# Designing an antibody Fv against a YlxR domain-containing protein

Target, a YlxR domain-containing protein from Bacillota: MKKKTPPMRICVGCGELCNKKEMLRIVASPEGTIAIDRTGKAAGRGAYIEPKAECFETAYKAKRLERSLKRAVSADIYENLKAELGLNEAE

Starting Fv, numbered sequentially along each chain: VH: QVQLQQSGAELMNPGASVKISCKSTGYSFADGYIEWVKQRPGHGLEWMGEIDTEEGNSNHNEKFKGKAIFTADASSNTAYMELSSLTSEDSAVYYCAREGNPKLGGFDYWGQGTLVTVSA VL: DVLMTQTPLSLPVSLGDQASISCRSSQTLDFGDDDSGLEWYLQKPGQSPKLLIYKASNRLSGVPDRVSGSGSGTDFTLKISRVEAEDLGVYYCFQDLVLPVTFGGGTKLEIK

A model of the two together, with the target as the first chain:
């Protein structure tokens, strides 16, 4: 039996092709709700990001989630995602 | 070489359902989306929706919600679209296409099209 | 939904002419540094569409130099510097920035 190549996706932070299972999926639901999808099965278009502060900051500044999800993503949504990922910096 | 091979033409009665297949070769089927596009004579191209072939998640153009259902079978590298409650408005050529790498953009490979004709 | 408006709807030419096709979107397709969510397709009679131009101005491999795309924001242009027979067909612009992704109405490039 041949070994399967793991599914790969572009990390929206660094732009590199990464193993999908090593990244977090952010989903834009059909209704326009944007959230982290830890199941991988939520309906909607997904974007993938390595759970690293540098990748998140790059995606935020360059609006990489919007491009990948093909929807508007507000600054509030980015801040909520940062908090949910545990990437908040000390004050 | 990437190829998308669609099932053959269908002649259907009104009210019936039809299932169109799109078999992919030459690339990793599980790595992205298969797109579905409708073309009626004189009406150009219209995006119907897409399916993530690994996760099974679909996105629809709202116009086609309830008309089209997208599925995928990774073991056979085949995506499917089922059209239900067929009317004359469903007579068209239907294409599957691959969403390209984001760095290259667009729908880079297309199936040959499947003609669906709904008789009176 | 983003409306994509192409002009002209029909463009009769003689071989060797320059052809110019316009596409206008109802909202900006610019994105990030050098990204534009605009593509161009050619559909020849009896064939499926073929991608020619991605990100407004980048030719896909195998597309001849005489075919070029330009523009930004809401205004985009496809030009063919010397029309040849293989260039005939229907050209579609397409935006892939916002769902639902949408095509322009098409421009038929045909012989006078």
């Amino acid at each position: 039996m041949k070994k399967k190549t793991p599914p790969m996706r572009i990390c929206v932070g660094c732009g590199e092709l990464c193993n999908k299972k090593e990244m977090l999926r952010i989903v834009a639901s059909p209704e326009g709700t944007i959230a982290i999808d830890r199941t991988g099965k939520a309906a909607g278009r997904g974007a993938y990001i390595e759970p690293k502060a540098e990748c998140f900051e790059t995606a935020y500044k360059a609006k990489r989630l919007e491009r990948s999800l093909k929807r508007a993503v507000s600054a509030d949504i980015y801040e909520n995602l940062k908090a949910e990922l545990g990437l908040n910096e000390a004050e | 070489q990437v190829q998308l091979q669609q099932s053959g033409a269908e002649l259907m009665n009104p009210g019936a359902s039809v299932k169109i297949s799109c078999k992919s070769t030459g690339y990793s089927f599980a790595d992205g989306y298969i797109e579905w596009v409708k073309q009626r004579p004189g009406h150009g191209l219209e995006w119907m929706g897409e399916i993530d072939t690994e996760e099974g998640n679909s996105n629809h153009n709202e116009k086609f919600k309830g008309k089209a259902i997208f599925t995928a079978d990774a073991s056979s590298n085949t995506a499917y679209m089922e059209l239900s409650s067929l009317t004359s408005e469903d007579s068209a050529v239907y294409y599957c296409a691959r969403e390209g790498n984001p760095k290259l953009g667009g729908f880079d490979y297309w199936g040959q099209g499947t003609l669906v004709t709904v008789s009176a | 939904d983003v409306l994509m408006t192409q002009t002209p709807l029909s463009l009769p030419v003689s071989l060797g002419d320059q052809a110019s096709i316009s596409c206008r979107s109802s909202q900006t397709l610019d994105f990030g540094d050098d990204d534009s969510g605009l593509e161009w397709y050619l559909q020849k009679p009896g064939q499926s569409p073929k991608l020619l131009i991605y990100k407004a101005s980048n030719r896909l491999s195998g597309v001849p130099d005489r075919v070029s795309g330009s523009g930004s924001g809401t205004d985009f242009t496809l030009k063919i510097s010397r029309v040849e027979a293989e260039d005939l067909g229907v050209y579609y612009c397409f935006q892939d920035l916002v769902l639902p992704v949408t095509f322009g109405g098409g421009t038929k490039l045909e012989i006078k």

All structures and binding effects here are predictions from computer models of the interface, not measurements.

## The heavy loops and light CDR-L1

Step 1. What does heavy Glu55→Asp/Pro102→Leu do?

Prediction: It ranks higher and becomes the best design so far. In CDR-H2, the shorter Asp55 keeps the salt bridge to target Lys20 but gives up target Arg25 and Tyr48. Leu102 in CDR-H3, like proline, only grazes target Ile10. These contacts do not explain the gain.

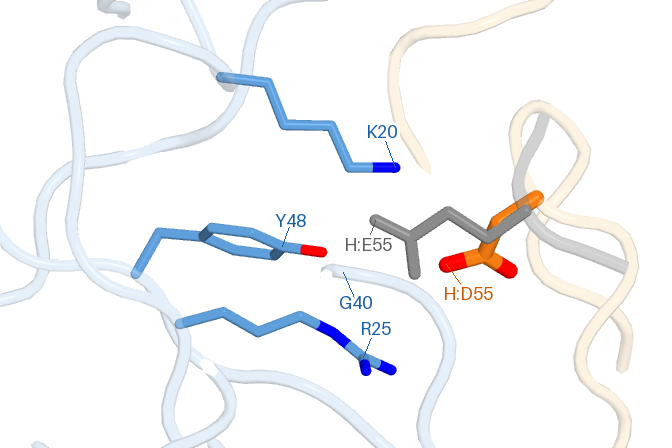
Heavy Glu55→Asp near target Lys20, Arg25 and Tyr48, with the old side chain gray, the new one orange and target residues blue. Dashes in these pictures mark polar contacts in a single prediction; the description keeps to bonds found in a majority of the models.

Step 2. How does heavy Asp31→Leu/Glu99→Asp with light Phe31→Leu/Leu97→His fare?

Prediction: The ranking holds level, and nothing is kept. Heavy Leu31 trades a hydrogen bond to the target's Met8 backbone for contact with Leu17. Heavy Asp99 still pairs with target Arg45 but no longer with Lys70. Light Leu31 covers the same residues as phenylalanine, and light His97 stays peripheral.

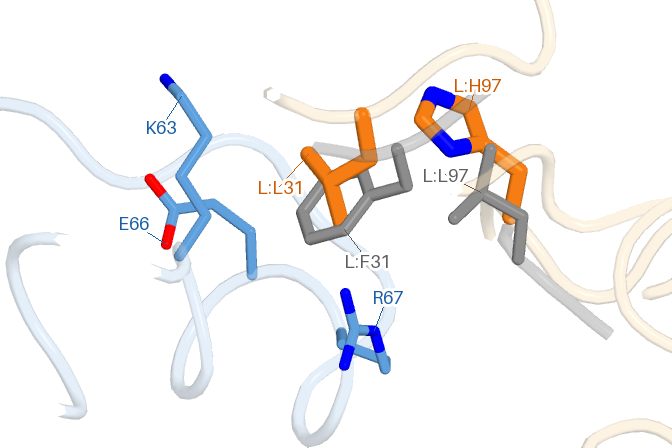
Light Phe31→Leu/Leu97→His with target Lys63, Glu66 and Arg67.

Step 3. What about heavy Tyr33→Trp with light Phe31→His?

Prediction: The calculation has no preference, so neither is adopted. Heavy Trp33 still rests against target Arg45 but loses tyrosine's hydrogen bond to the Gly46 backbone. Light His31 adds hydrogen bonds to the target backbone at Ala62 and Lys63, perhaps compensating.

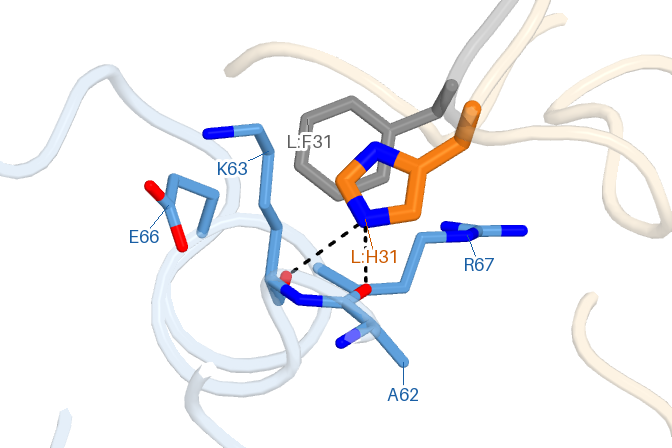
Light Phe31→His beside target Ala62, Lys63, Glu66 and Arg67.

Step 4. Does heavy Asp31→Leu/Thr53→Pro/Leu104→Val with light Val98→Gln change the ranking?

Prediction: It ranks about the same and is set aside. Heavy Leu31 touches target Met8 without the hydrogen bond, and the other mutated positions make little or no contact. Light Asp35 loses its salt bridge to target Arg67 with no net penalty.

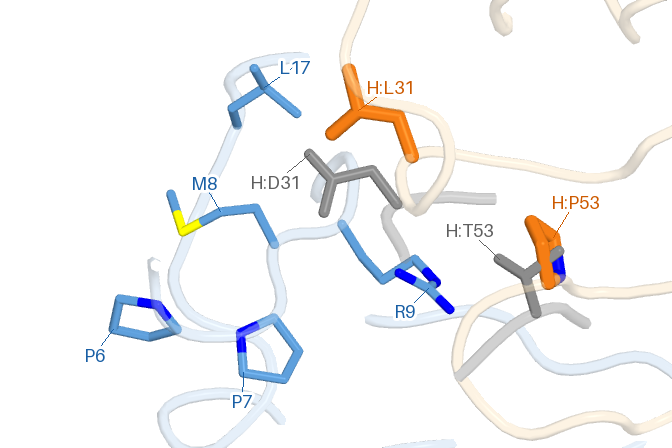
Heavy Asp31→Leu/Thr53→Pro near target Met8, Arg9 and Leu17.

## Around the target's Arg45 and Arg9

Step 5. What follows from heavy Asn57→Leu/Asn59→Tyr/Asn101→Ser with light Phe31→Leu?

Prediction: The set is disfavored by the calculation and dropped. Heavy Leu57 meets target Lys41 and Ala42, and heavy Tyr59 hydrogen-bonds to target Arg71. However, heavy Ser101 leaves target Ile10, heavy Tyr33 leaves target Arg45, and light Asp35 loses its salt bridge. The bulkier CDR-H2 side chains may disturb neighboring contacts.

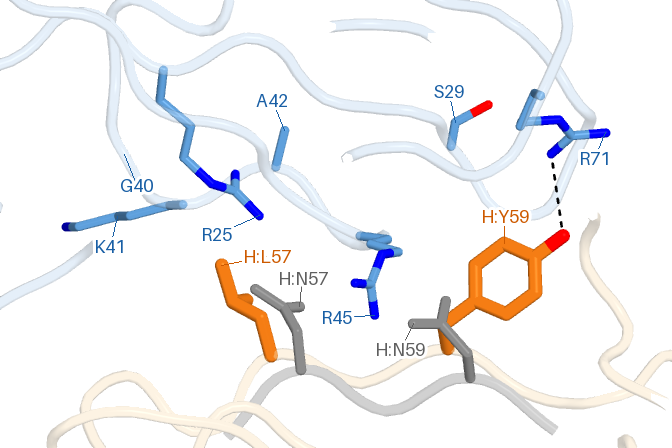
Heavy Asn57→Leu/Asn59→Tyr near target Lys41, Ala42, Arg45 and Arg71.

Step 6. How does heavy Asp31→Glu/Glu50→Tyr with light Gly37→Trp/Leu97→Tyr compare?

Prediction: It ranks far lower and is discarded. No reliable bound arrangement emerges, so new contacts cannot be read. Tyrosine removes the charge that paired heavy Glu50 with target Arg45, a plausible cause, though no mutation is isolated.

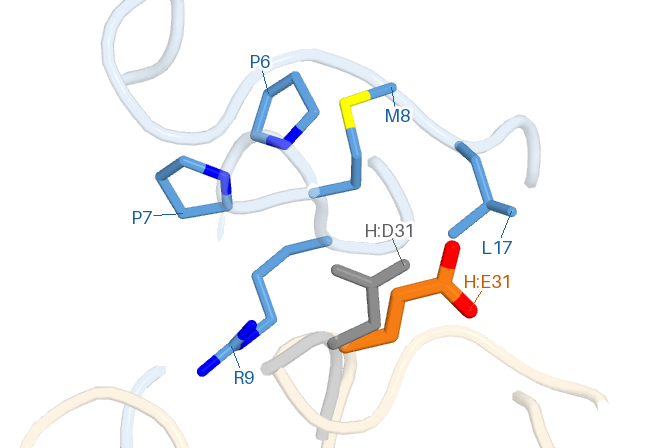
Heavy Asp31→Glu with target Met8, Arg9 and Leu17.

Step 7. What happens with heavy Asp31→Pro/Asp52→Gln?

Prediction: The pair ranks lower and is not kept. Neutral Gln52 loses the salt bridge to target Arg9. Pro31 leans on that arginine and heavy Glu54 pairs with it, but hydrogen bonds to target Met8, Arg9 and Gly46 disappear. Arg9 may need an acid at heavy 52 specifically.

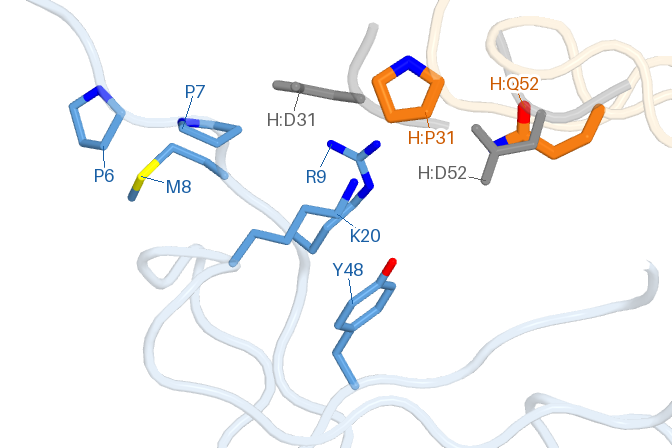
Heavy Asp31→Pro/Asp52→Gln around target Met8 and Arg9.

## The light chain and the Arg67 helix

Step 8. What is the effect of heavy Lys103→Arg with light Phe31→Leu/Gly32→Thr/Val98→Gln?

Prediction: The calculation favors it, and all four mutations carry forward. Light Thr32 reaches target Ala62 and Lys63, where glycine made no lasting contact. Light Leu31 still lies along target Lys63, Glu66 and Arg67, while heavy Arg103 and light Gln98 hardly engage. Threonine's added surface is the likeliest contributor.

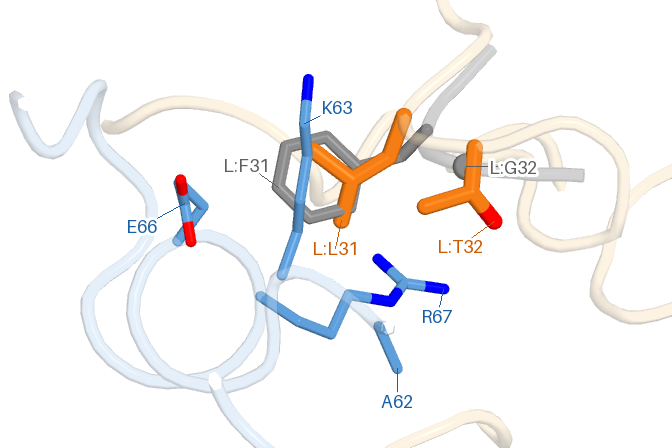
Light Phe31→Leu/Gly32→Thr beside target Ala62, Lys63, Glu66 and Arg67.

Step 9. Where does heavy Asn57→Asp/Asn101→Ala with light Thr32→Phe/Asp35→Pro rank?

Prediction: Far below the best design so far, which stays. The heavy positions remain marginal. Light Phe32 retains only target Lys63, and light Pro35 abandons target Arg67. Step 4 lost that salt bridge without net cost, so the drop may involve more, such as proline distorting CDR-L1.

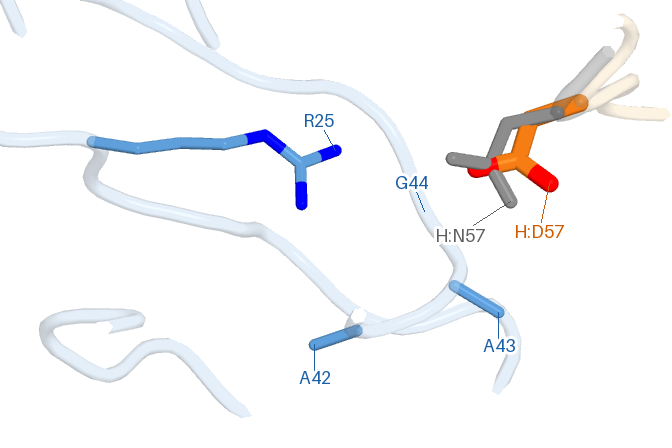
Heavy Asn57→Asp near target Arg25, Ala42, Ala43 and Gly44.

Step 10. How does heavy Asp52→Asn/Leu104→Gly with light Asp96→Tyr fare?

Prediction: It is disfavored and dropped. Heavy Asn52 cannot form the salt bridge to target Arg9. Light Tyr96 in CDR-L3 contacts target Lys70 and makes a backbone hydrogen bond to Arg67, but loses the ionic pairing there. Heavy Gly104 stays marginal. Neutralizing acids that face arginines probably accounts for the decline.

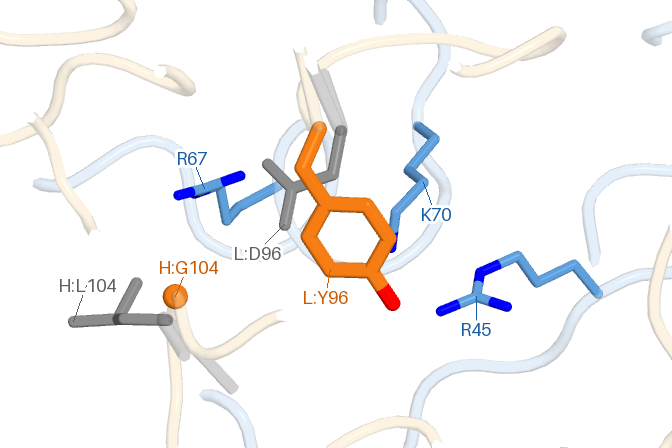
Light Asp96→Tyr and heavy Leu104→Gly with target Arg45, Arg67 and Lys70.

## The edges of the interface

Step 11. What does heavy Ala30→Trp/Asn57→Trp with light Thr32→Tyr do?

Prediction: It ranks lower, and none of it is retained. Heavy Trp30 loses the backbone hydrogen bond to target Arg9, heavy Trp57 settles against target Ala43, and light Tyr32 shifts from target Lys63 toward Lys61. These large rings may fit the edges poorly.

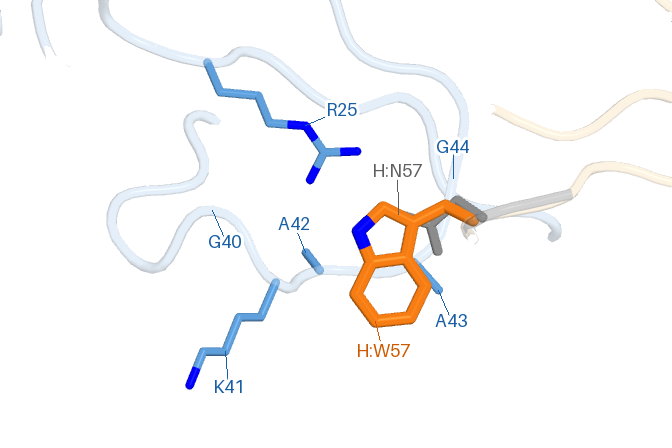
Heavy Asn57→Trp beside target Ala42, Ala43 and Gly44.

Step 12. And heavy Asp55→Ser with light Ser36→Ala/Leu97→Ile?

Prediction: The ranking is essentially unchanged, as is the best design so far. Heavy Ser55 forfeits the salt bridge to target Lys20, light Ala36 loses a backbone hydrogen bond to target Arg67, and light Ile97 stays peripheral. A new salt bridge from heavy Asp31 to target Arg9 may offset this.

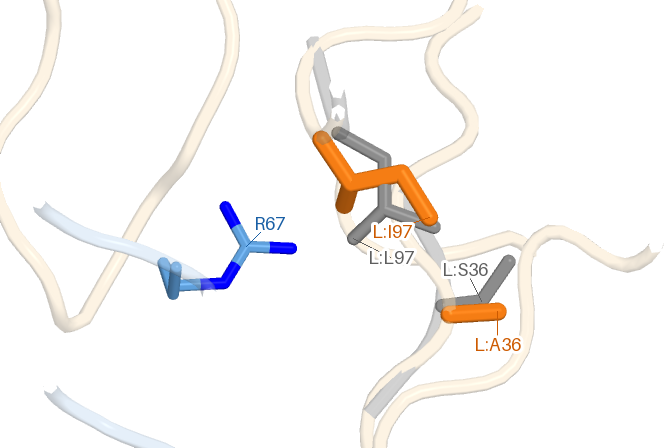
Light Ser36→Ala/Leu97→Ile with target Arg67.

Step 13. Does heavy Glu54→Gln/Arg103→Gln matter?

Prediction: It is neither favored nor disfavored, and is left behind. Gln54 trades its salt bridge with target Lys20 for a hydrogen bond to Arg9, and heavy Asp55 switches to Arg9 too. Heavy Asp31 releases target Met8, while Gln103 merely brushes target Arg64.

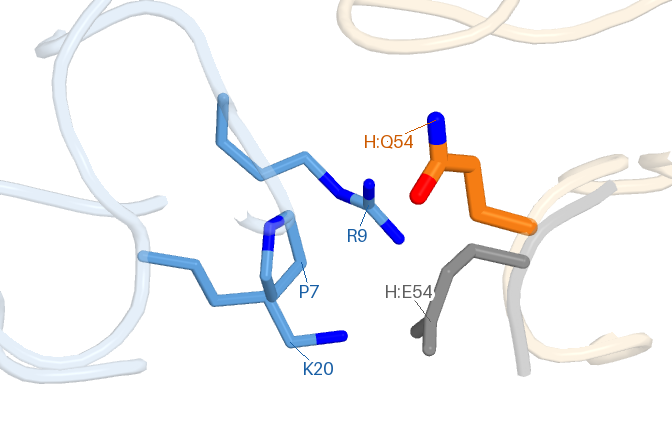
Heavy Glu54→Gln among target Pro7, Arg9 and Lys20.

Step 14. What comes of heavy Arg103→Ser with light Leu31→Phe/Leu97→Glu?

Prediction: The calculation disfavors the set, so it is dropped. Heavy Ser103 stays clear of the target, light Phe31 remains against the target helix, and light Glu97 finds no salt bridge. Neighboring light Asp96 loses its salt bridge to target Arg67, which may explain the fall.

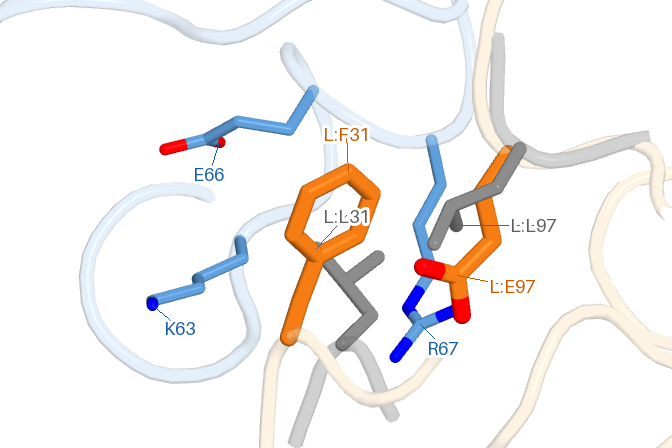
Light Leu31→Phe/Leu97→Glu near target Lys63, Glu66 and Arg67.

## The Arg9 and Arg67 patches

Step 15. How does heavy Asp31→Leu/Glu54→Gln with light Gly37→Trp compare?

Prediction: It ranks higher and becomes the best design so far. Heavy Leu31 meets the target's nonpolar Met8 and Leu17. Heavy Gln54 hydrogen-bonds to target Lys20 and the Met8 backbone, and heavy Asp55 turns to target Arg9. Light Trp37 lies against target Arg67, as light Asp35 lets go. Both heavy mutations appeared in earlier ties, so tryptophan or the combination may be responsible.

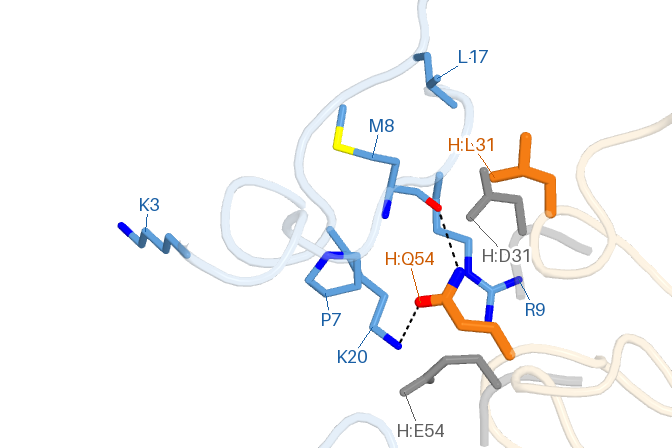
Heavy Asp31→Leu/Glu54→Gln with target Met8, Arg9, Leu17 and Lys20.

Step 16. What does heavy Asp52→Gln/Asp55→Tyr do?

Prediction: It ranks far lower and is rejected. Both salt bridges to target Arg9 vanish, and heavy Gln54 loses its contacts. Tyr55 rests against target Arg9 and Lys20, but its ring apparently cannot replace the charges.

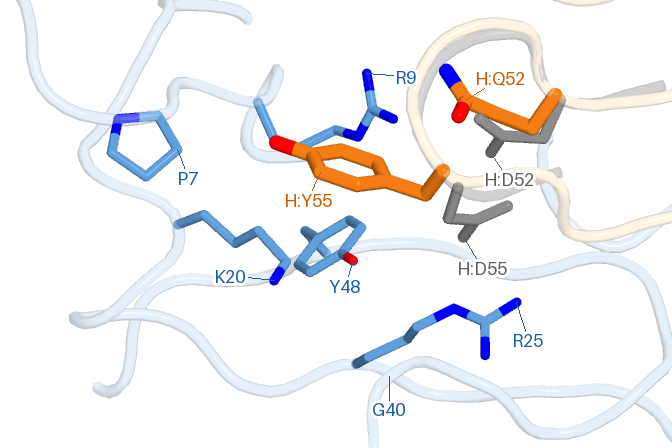
Heavy Asp52→Gln/Asp55→Tyr around target Arg9 and Lys20.

## What the target wants

The overall best design combines steps 1, 8 and 15. It ranks far above the start, with a confidently modelled interface.

Final sequence: VH: QVQLQQSGAELMNPGASVKISCKSTGYSFALGYIEWVKQRPGHGLEWMGEIDTQDGNSNHNEKFKGKAIFTADASSNTAYMELSSLTSEDSAVYYCAREGNLRLGGFDYWGQGTLVTVSA VL: DVLMTQTPLSLPVSLGDQASISCRSSQTLDLTDDDSWLEWYLQKPGQSPKLLIYKASNRLSGVPDRVSGSGSGTDFTLKISRVEAEDLGVYYCFQDLQLPVTFGGGTKLEIK

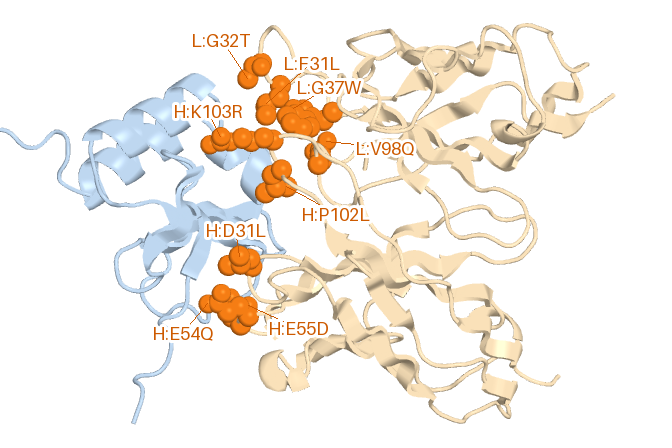
The final complex, with the target pale blue, the binder pale orange and side chains that differ from the start as orange spheres.

The predictions favor acids facing the target's basic residues: heavy Asp52, supported by Asp55, at Arg9; heavy Glu50 and Glu99 at Arg45, with Glu99 also reaching Lys70; and light Asp96 at Arg67.

Around these, they favor close-fitting contacts. Heavy Leu31 covers target Met8 and Leu17, with heavy Gln54 hydrogen-bonding nearby. Heavy Tyr33 and light Leu99 flank target Arg45. Light Leu31, Thr32 and Trp37, with heavy Leu102, line the target's Arg67 helix.

The predictions argue against neutralizing heavy 50, heavy 52 or light 96, against bulky residues at heavy 57 or rings at light 32, and against proline at light 35. Every mutation was tested in company, so these preferences for individual positions remain inferences.